Biochemist: The target is a DUF2283 domain-containing protein from Aquimarina.

Target sequence: MTLYNYTVKDESKDAIVESGVGELFDLETVIPIEILSILELYEDEEGVITIKVRAGDFSYDINKIRSISA

Starting minibinder sequence: SRRLRELNDRSFELLDRLIALAKAEGLDVPEFKKPGMGDSPDAYAAGVFIVRLYAKAVLAKLGDKLSPEIREVIREILETAEEFFKEAAQ

Computed backbone of the complex, before any changes:
């Protein structure tokens, strides 16, 4: 299954406070949806899919991990 | 796949309807920035995921303030995402 990296930044401290890896729908559980204020989805020039979420003072960046073929 | 694209398209159509209904009712809903999406199963999965997340956030934040019309759109969003997962798992 496709894996995604995520990082959580505390914007009030300008510091990364959590990071990890998981399948996309499992990552939903790390986001405090009750205070969610902004969602953004984009794909960069290299085809990397990024989901950005703002919830309170926290920013979540979720990026697809590229598959590597041997 | 054509089916996965269709489910992604439906998710965003329902999202637009949800946002329009919420604004018409004066509800304070999260901001959604339009996706720059590619034409791949991973792009469809991300799209379905973010629409599902948005709908769940609206339900969690507003609960009993939600009209029956909005609740129905949220239900359809969640069902569409479930169907996407089942289709993508094949």
């Amino acid at each position: 299954m496709t894996l995604y990296n995520y990082t959580v930044k505390d914007e009030s401290k300008d510091a990364i406070v959590e990071s990890g890896v998981g399948e996309l729908f499992d990552l939903e559980t790390v986001i405090p949806i009750e205070i969610l204020s902004i969602l953004e989805l984009y794909e960069d020039e290299e085809g990397v899919i990024t989901i950005k979420v703002r919830a309170g003072d926290f920013s979540y960046d979720i990026n697809k991990i590229r598959s590597i073929s041997a | 796949s054509r089916r996965l694209r269709e489910l992604n398209d439906r998710s965003f159509e329902l999202l637009d309807r949800l946002i329009a209904l919420a604004k018409a009712e004066g509800l304070d809903v999260p901001e959604f920035k339009k996706p720059g999406m590619g034409d791949s199963p991973d792009a469809y999965a991300a799209g379905v995921f973010i629409v599902r997340l948005y709908a769940k956030a609206v339900l969690a934040k507003l609960g009993d303030k939600l009209s029956p019309e909005i609740r129905e759109v949220i239900r359809e969003i969640l069902e569409t995402a479930e169907e996407f997962f089942k289709e993508a798992a094949q």

Structural biologist: All structures and binding outcomes here are predictions, with no measurements behind them.

Biochemist: The first step is Pro30Thr + Ala46Val. The binder's loop residue Pro30 touches target Leu36 and Ser37, and Ala46, in helix 2, touches target Ile51. What is the expected affinity change?

Structural biologist: None to speak of, so the starting design stays. Thr30 hydrogen-bonds to the backbone of target Leu36, and Val46 adds contacts with target Tyr4 and Ile49. Binder Glu31 also shifts its backbone pairing, which may offset any gain.

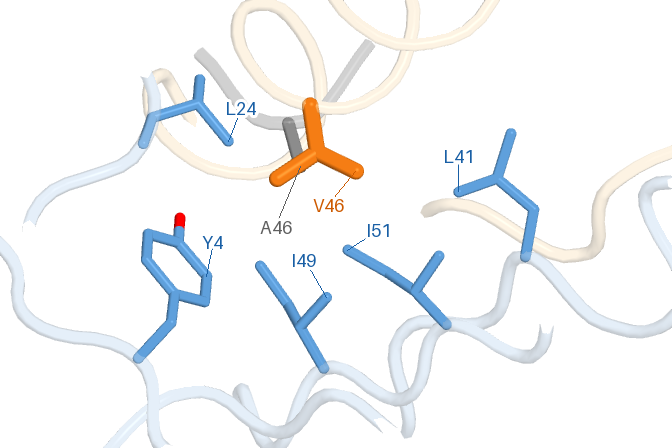
Ala46Val, with the old side chain gray, the new one orange, and target residues including Tyr4, Ile49 and Ile51 blue. Here and below, any dashes link polar atoms that lie close in one sampled model; the description keeps to bonds found in a majority of the models.

Biochemist: Binder Ile50, in helix 2, rests against target Leu39, Glu40, Leu41 and Ile51. Is Ile50Tyr tolerated without loss of affinity?

Structural biologist: Yes, predicted affinity is about unchanged, though it isn't carried forward. Tyrosine keeps those contacts except Ile51, suggesting that the site accommodates a ring without rewarding it.

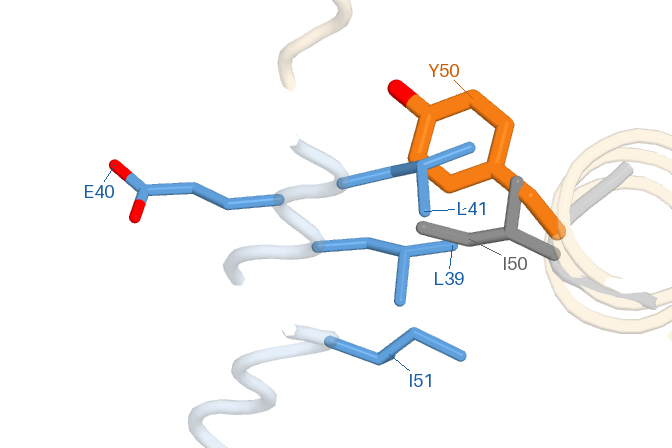
Ile50Tyr beside target Leu39, Glu40, Leu41 and Ile51.

Biochemist: Next to Pro30, binder Glu31 in strand 1 pairs with the backbone of target Ser37 and Leu39 and touches Ile38. Should Pro30Phe + Glu31Phe be avoided?

Structural biologist: Not necessarily; it's modelled as neutral, and is left behind. Phe30 only grazes the target, while Phe31 lies against target Ile38 without the backbone pairing. Hydrogen bonds to target Glu43 rearrange too, so losses and gains may cancel.

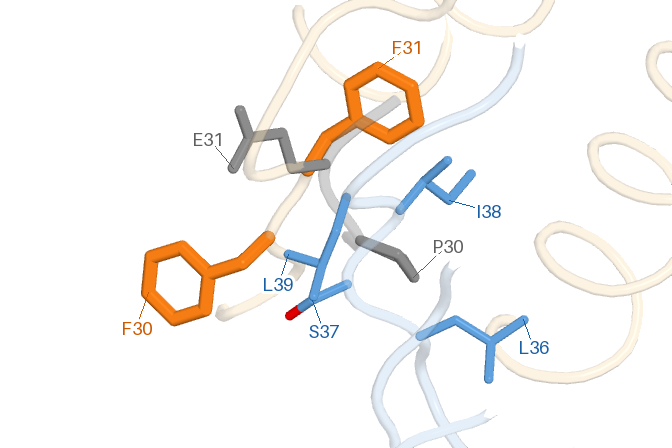
Pro30Phe + Glu31Phe along target Leu36, Ser37, Ile38 and Leu39.

Biochemist: In binder helix 2, Ile50 sits against the target's strands, and Lys61 touches target Glu34 and hydrogen-bonds to the Leu36 backbone. Evaluate Ile50Pro + Lys61Arg: better binder, worse binder, or equivalent?

Structural biologist: A worse binder, by prediction, so both are dropped. Arg61 keeps the hydrogen bond but leaves target Glu34, and Pro50 loses target Glu40. Proline lacks the amide hydrogen a helix relies on, making it the likelier cause, though it isn't isolated here.

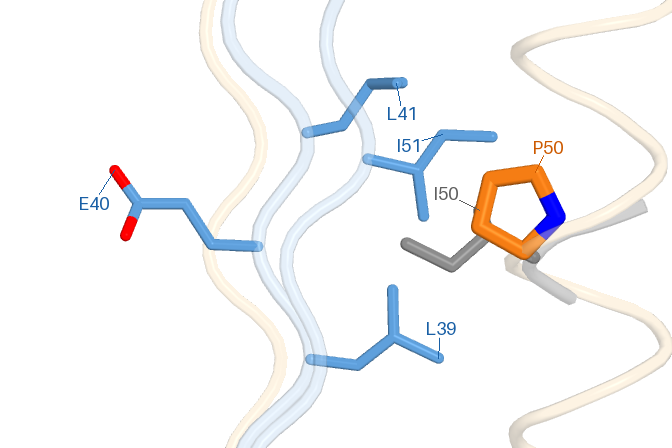
Ile50Pro against target Leu39, Glu40, Leu41 and Ile51.

Biochemist: Binder Phe85, in helix 3, contacts target Phe25. What happens to binding if we go with Phe85Lys?

Structural biologist: It is predicted to improve, making this the best design so far. Lys85 still touches Phe25, and binder Leu53 and Lys56 now reach target Ile33. A positive charge may suit this acidic target, although Lys85 shows no salt bridge.

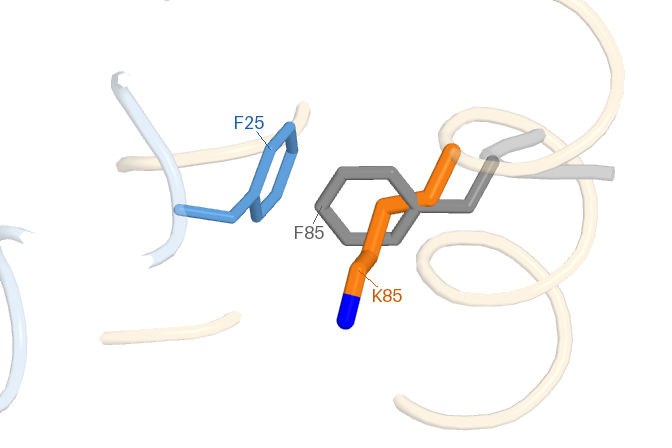
Phe85Lys next to target Phe25.

Biochemist: Binder Arg52, in helix 2, forms a salt bridge with target Glu28. Both it and Phe84, in helix 3, touch target Phe25. What affinity change is expected for Arg52Val + Phe84Leu?

Structural biologist: Essentially none, and neither is adopted. Leu84 keeps the Phe25 contact, while Val52 merely brushes Glu28. That salt bridge seems dispensable, perhaps because binder Lys56 lies near the same glutamate.

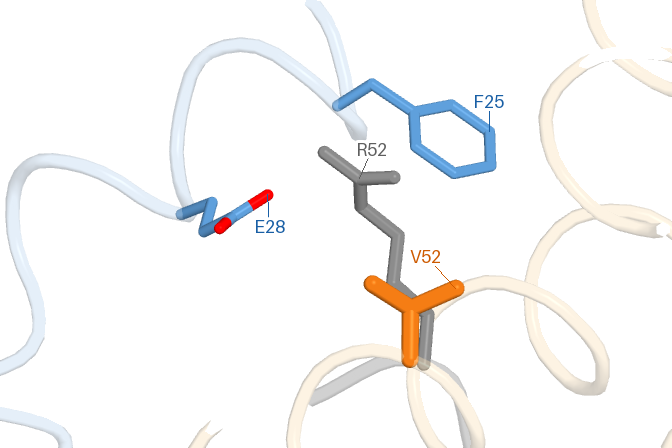
Arg52Val with target Phe25 and Glu28.

Biochemist: Binder Ala43, in helix 2, hardly reaches target Ile49. Is Ala43Ser tolerated?

Structural biologist: Yes, and computed affinity even improves, so it joins Lys85 in the best design so far. Ser43 hydrogen-bonds to target Glu43, and binder Gly36 regains its backbone bond to that residue. A small hydroxyl group probably helps secure this edge without crowding it.

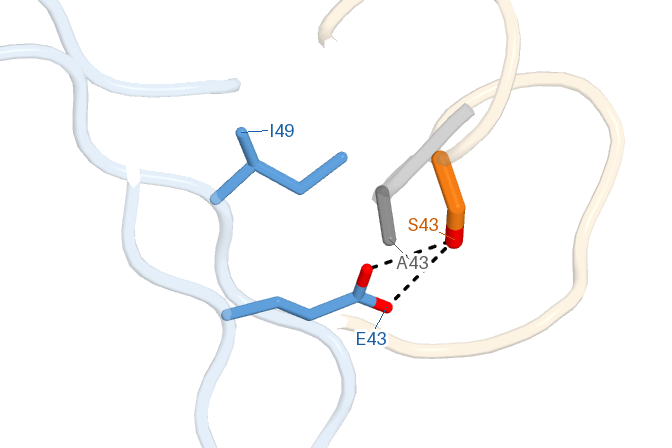
Ala43Ser near target Glu43 and Ile49.

Biochemist: Binder Pro30 lies against target Leu36 and Ser37 in this design too. Should Pro30Asp be avoided?

Structural biologist: Not necessarily; the prediction is neutral, and proline stays. Asp30 only skims Ser37, and binder Glu31 loses its backbone pairing. New packing of binder Pro35 and Ala46 against target Leu41 may compensate.

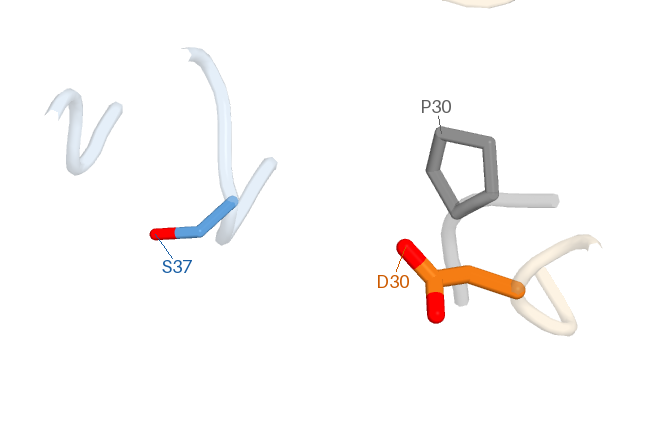
Pro30Asp near target Ser37, with the old binder laid onto the new pose.

Biochemist: Binder Pro35, in strand 1, touches target Tyr42, while Ile50 meets target Leu39, Glu40 and Leu41. Is Pro35Arg + Ile50Ala better, worse, or equivalent?

Structural biologist: Better in predicted binding, and both enter the best design so far. Arg35 keeps the Tyr42 contact and adds a salt bridge to Glu40 and a backbone hydrogen bond with Leu41, while Ala50 makes only faint contact. Arginine offers a charge and a backbone amide hydrogen that proline lacks, which plausibly helps, but the credit can't be divided between the substitutions.

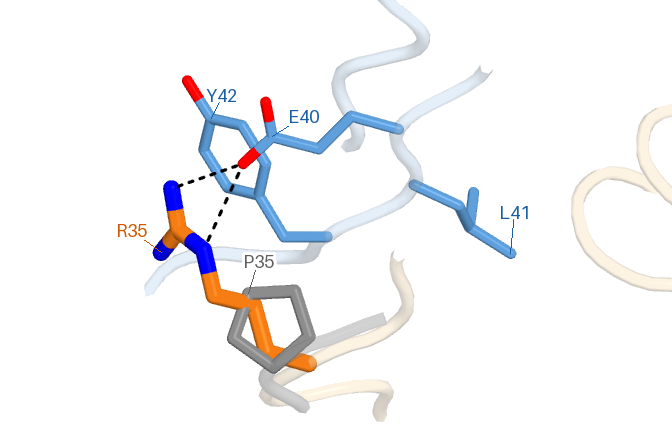
Pro35Arg alongside target Glu40, Leu41 and Tyr42.

Biochemist: Binder Ser43 bonds to target Glu43, and Leu53, also in helix 2, nestles among target Ile31, Ile33, Leu36 and Leu39. What happens with Ser43Phe + Leu53Asn?

Structural biologist: Predicted binding gets far weaker, and the pair is discarded. Phe43 touches target Leu41, Glu43 and Ile49 but loses the hydrogen bond. Asn53 contacts only target Glu28 and Ile33. A polar amide probably suits that hydrophobic patch poorly, though either substitution could do much of the damage.

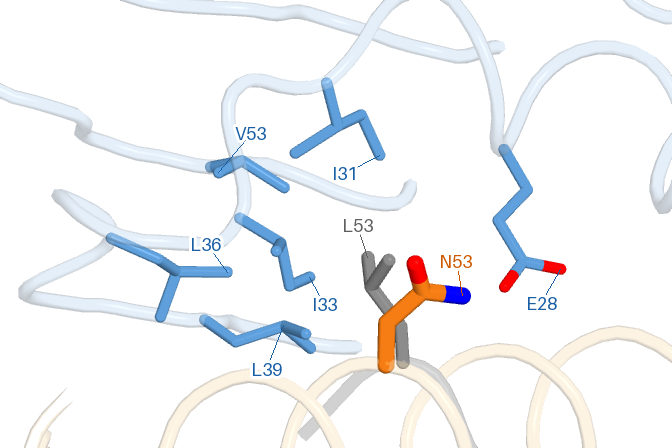
Leu53Asn among target Glu28, Ile31, Ile33, Leu36, Leu39 and Val53.

Biochemist: Binder Phe49, in helix 2, sits against target Leu24, Phe25, Glu28 and Ile51. What is the expected affinity change for Phe49His?

Structural biologist: A predicted decrease, so phenylalanine stays. His49 loses Ile51, and binder Leu53 slips away from target Ile31 and Leu36. The smaller, more polar ring probably fills this oily site less well.

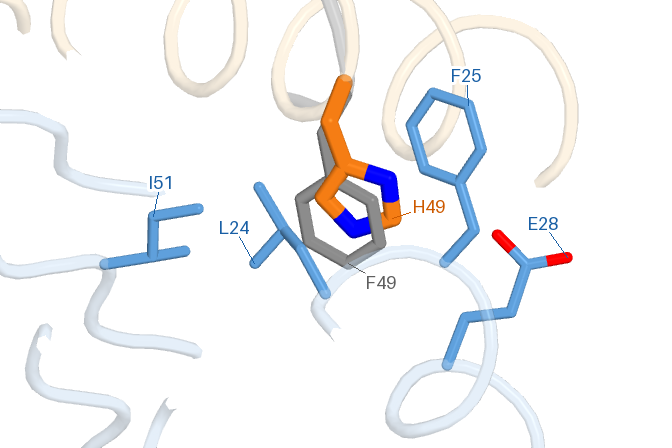
Phe49His with target Leu24, Phe25, Glu28 and Ile51.

Biochemist: Binder Ala60, late in helix 2, touches target Ile33 and Glu34. Is Ala60His tolerated without loss of affinity?

Structural biologist: Yes, with modelled affinity about the same, so alanine remains. His60 touches the same residues, suggesting spare room but little to gain from filling it.

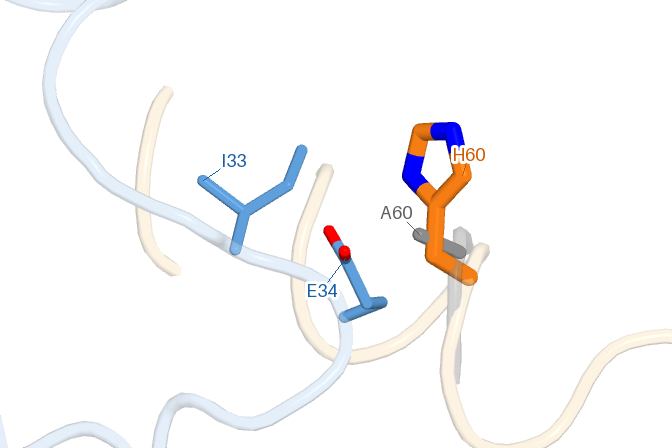
Ala60His beside target Ile33 and Glu34.

Biochemist: A helical turn earlier, binder Ala57 meets target Ile33 and Leu36. Should Ala57Trp be avoided?

Structural biologist: Yes, predicted binding drops, and it isn't kept. Trp57 spreads across target Leu36 through Leu39 and hydrogen-bonds to the Leu36 backbone. However, binder Pro30 loses its contacts there, and binder Glu31 its bond to target Ser37. The bulky ring seems to displace the binder's own loop and strand.

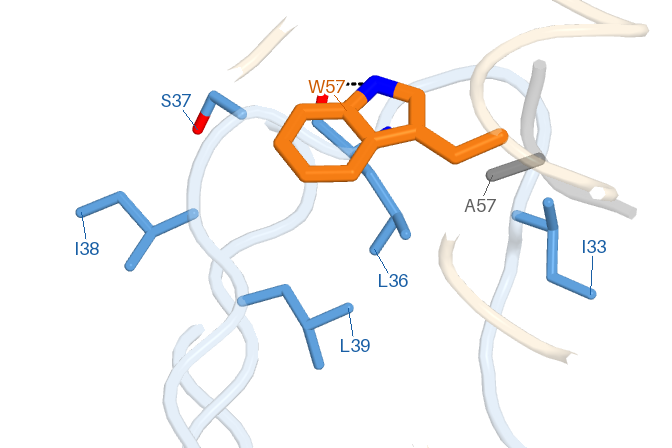
Ala57Trp with target Ile33 and Leu36 through Leu39.

Biochemist: Binder Val48, in helix 2, and Phe84 now both just graze target Phe25. Evaluate Val48Ala + Phe84Tyr: better, worse, or equivalent?

Structural biologist: Worse in computed binding, so neither is retained. Ala48 still grazes Phe25, Tyr84 has no consistent target contact, and binder Gly36 loses its bond to target Glu43. The contacts don't clearly explain the decline.

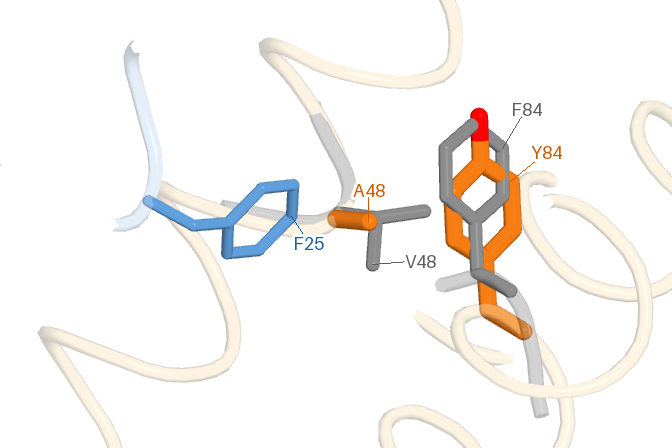
Val48Ala + Phe84Tyr around target Phe25.

Biochemist: Binder Lys61 touches target Glu34 and bonds to the Leu36 backbone. What happens if we go with Lys61Leu?

Structural biologist: Nothing really; predicted binding is roughly unchanged, and lysine stays. Leu61 keeps the Glu34 contact without the hydrogen bond, so that bond probably contributes little.

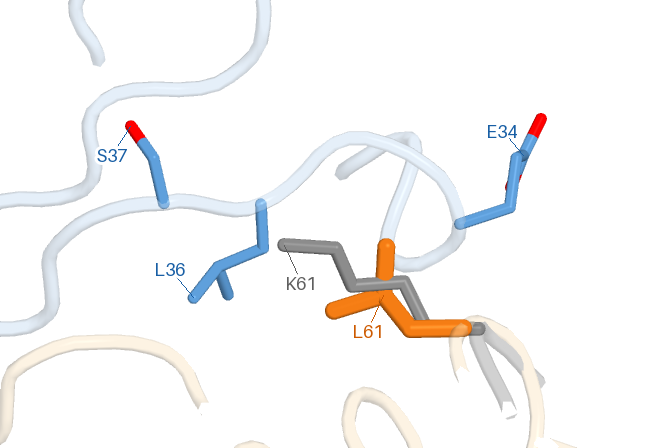
Lys61Leu near target Glu34, Leu36 and Ser37.

Biochemist: The binder's loop residue Gly36 pairs with the backbone of target Glu43. What affinity change is expected for Gly36Tyr?

Structural biologist: None of note, so glycine remains. Tyr36 preserves the pairing and also leans on Glu43. A backbone bond needs no particular side chain, which may explain the tolerance.

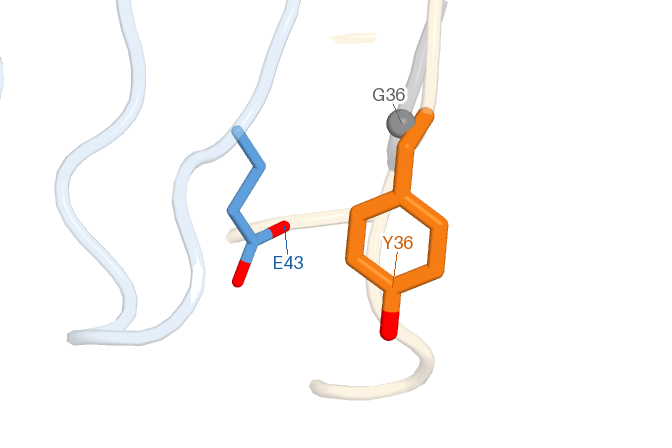
Gly36Tyr next to target Glu43.

Biochemist: Binder Lys56, in helix 2, forms a salt bridge with target Glu28. Is Lys56Arg tolerated?

Structural biologist: Yes, with predicted affinity about unchanged, and it isn't adopted. Arg56 keeps the bridge and reaches target Ile33, while binder Arg52 loses touch with target Phe25. Either positive side chain appears to serve.

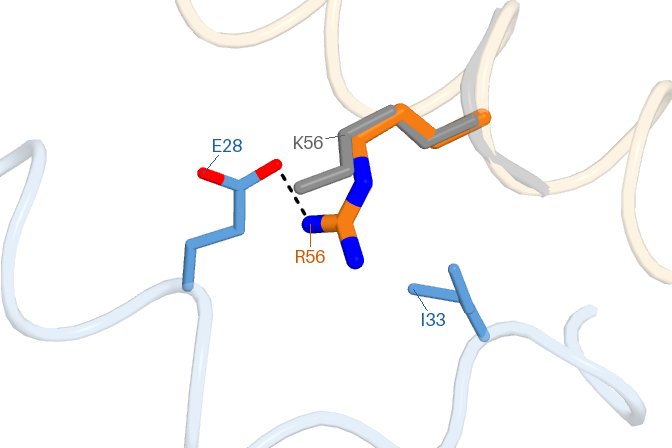
Lys56Arg with target Glu28 and Ile33.

Biochemist: Which design is best overall?

Structural biologist: The one carrying Pro35Arg + Ala43Ser + Ile50Ala + Phe85Lys. It is predicted to bind far better than the start, with a confidently modelled interface.

Its sequence is: SRRLRELNDRSFELLDRLIALAKAEGLDVPEFKKRGMGDSPDSYAAGVFAVRLYAKAVLAKLGDKLSPEIREVIREILETAEEFKKEAAQ

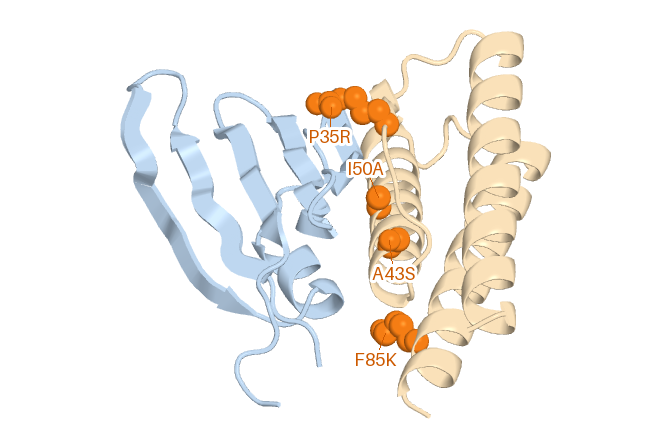
The whole final complex, with the target pale blue, the binder pale orange, and side chains that differ from the start as orange spheres.

Biochemist: So what does this target want from a binder?

Structural biologist: The predictions favor a hydrophobic helix face beside a strand that pairs with the target's backbone from Ser37 to Leu41. On the binder's helix, that means a large nonpolar ring at 49 against target Leu24, Phe25 and Ile51, probably leucine at 53, and a small residue at 57.

Around that core, they favor partners for the target's glutamates: serine at binder 43 for Glu43, lysine or arginine at 56 for Glu28, and arginine at 35 for Glu40, seen only together with alanine at 50. Lysine is also preferred to phenylalanine at binder 85, while positions 30, 36, 60 and 61 look permissive.

The predictions argue against histidine at binder 49 and tryptophan at 57. From paired substitutions, they also caution against proline within helix 2, Val48Ala + Phe84Tyr, and above all a bulky residue at 43 combined with a polar one at 53.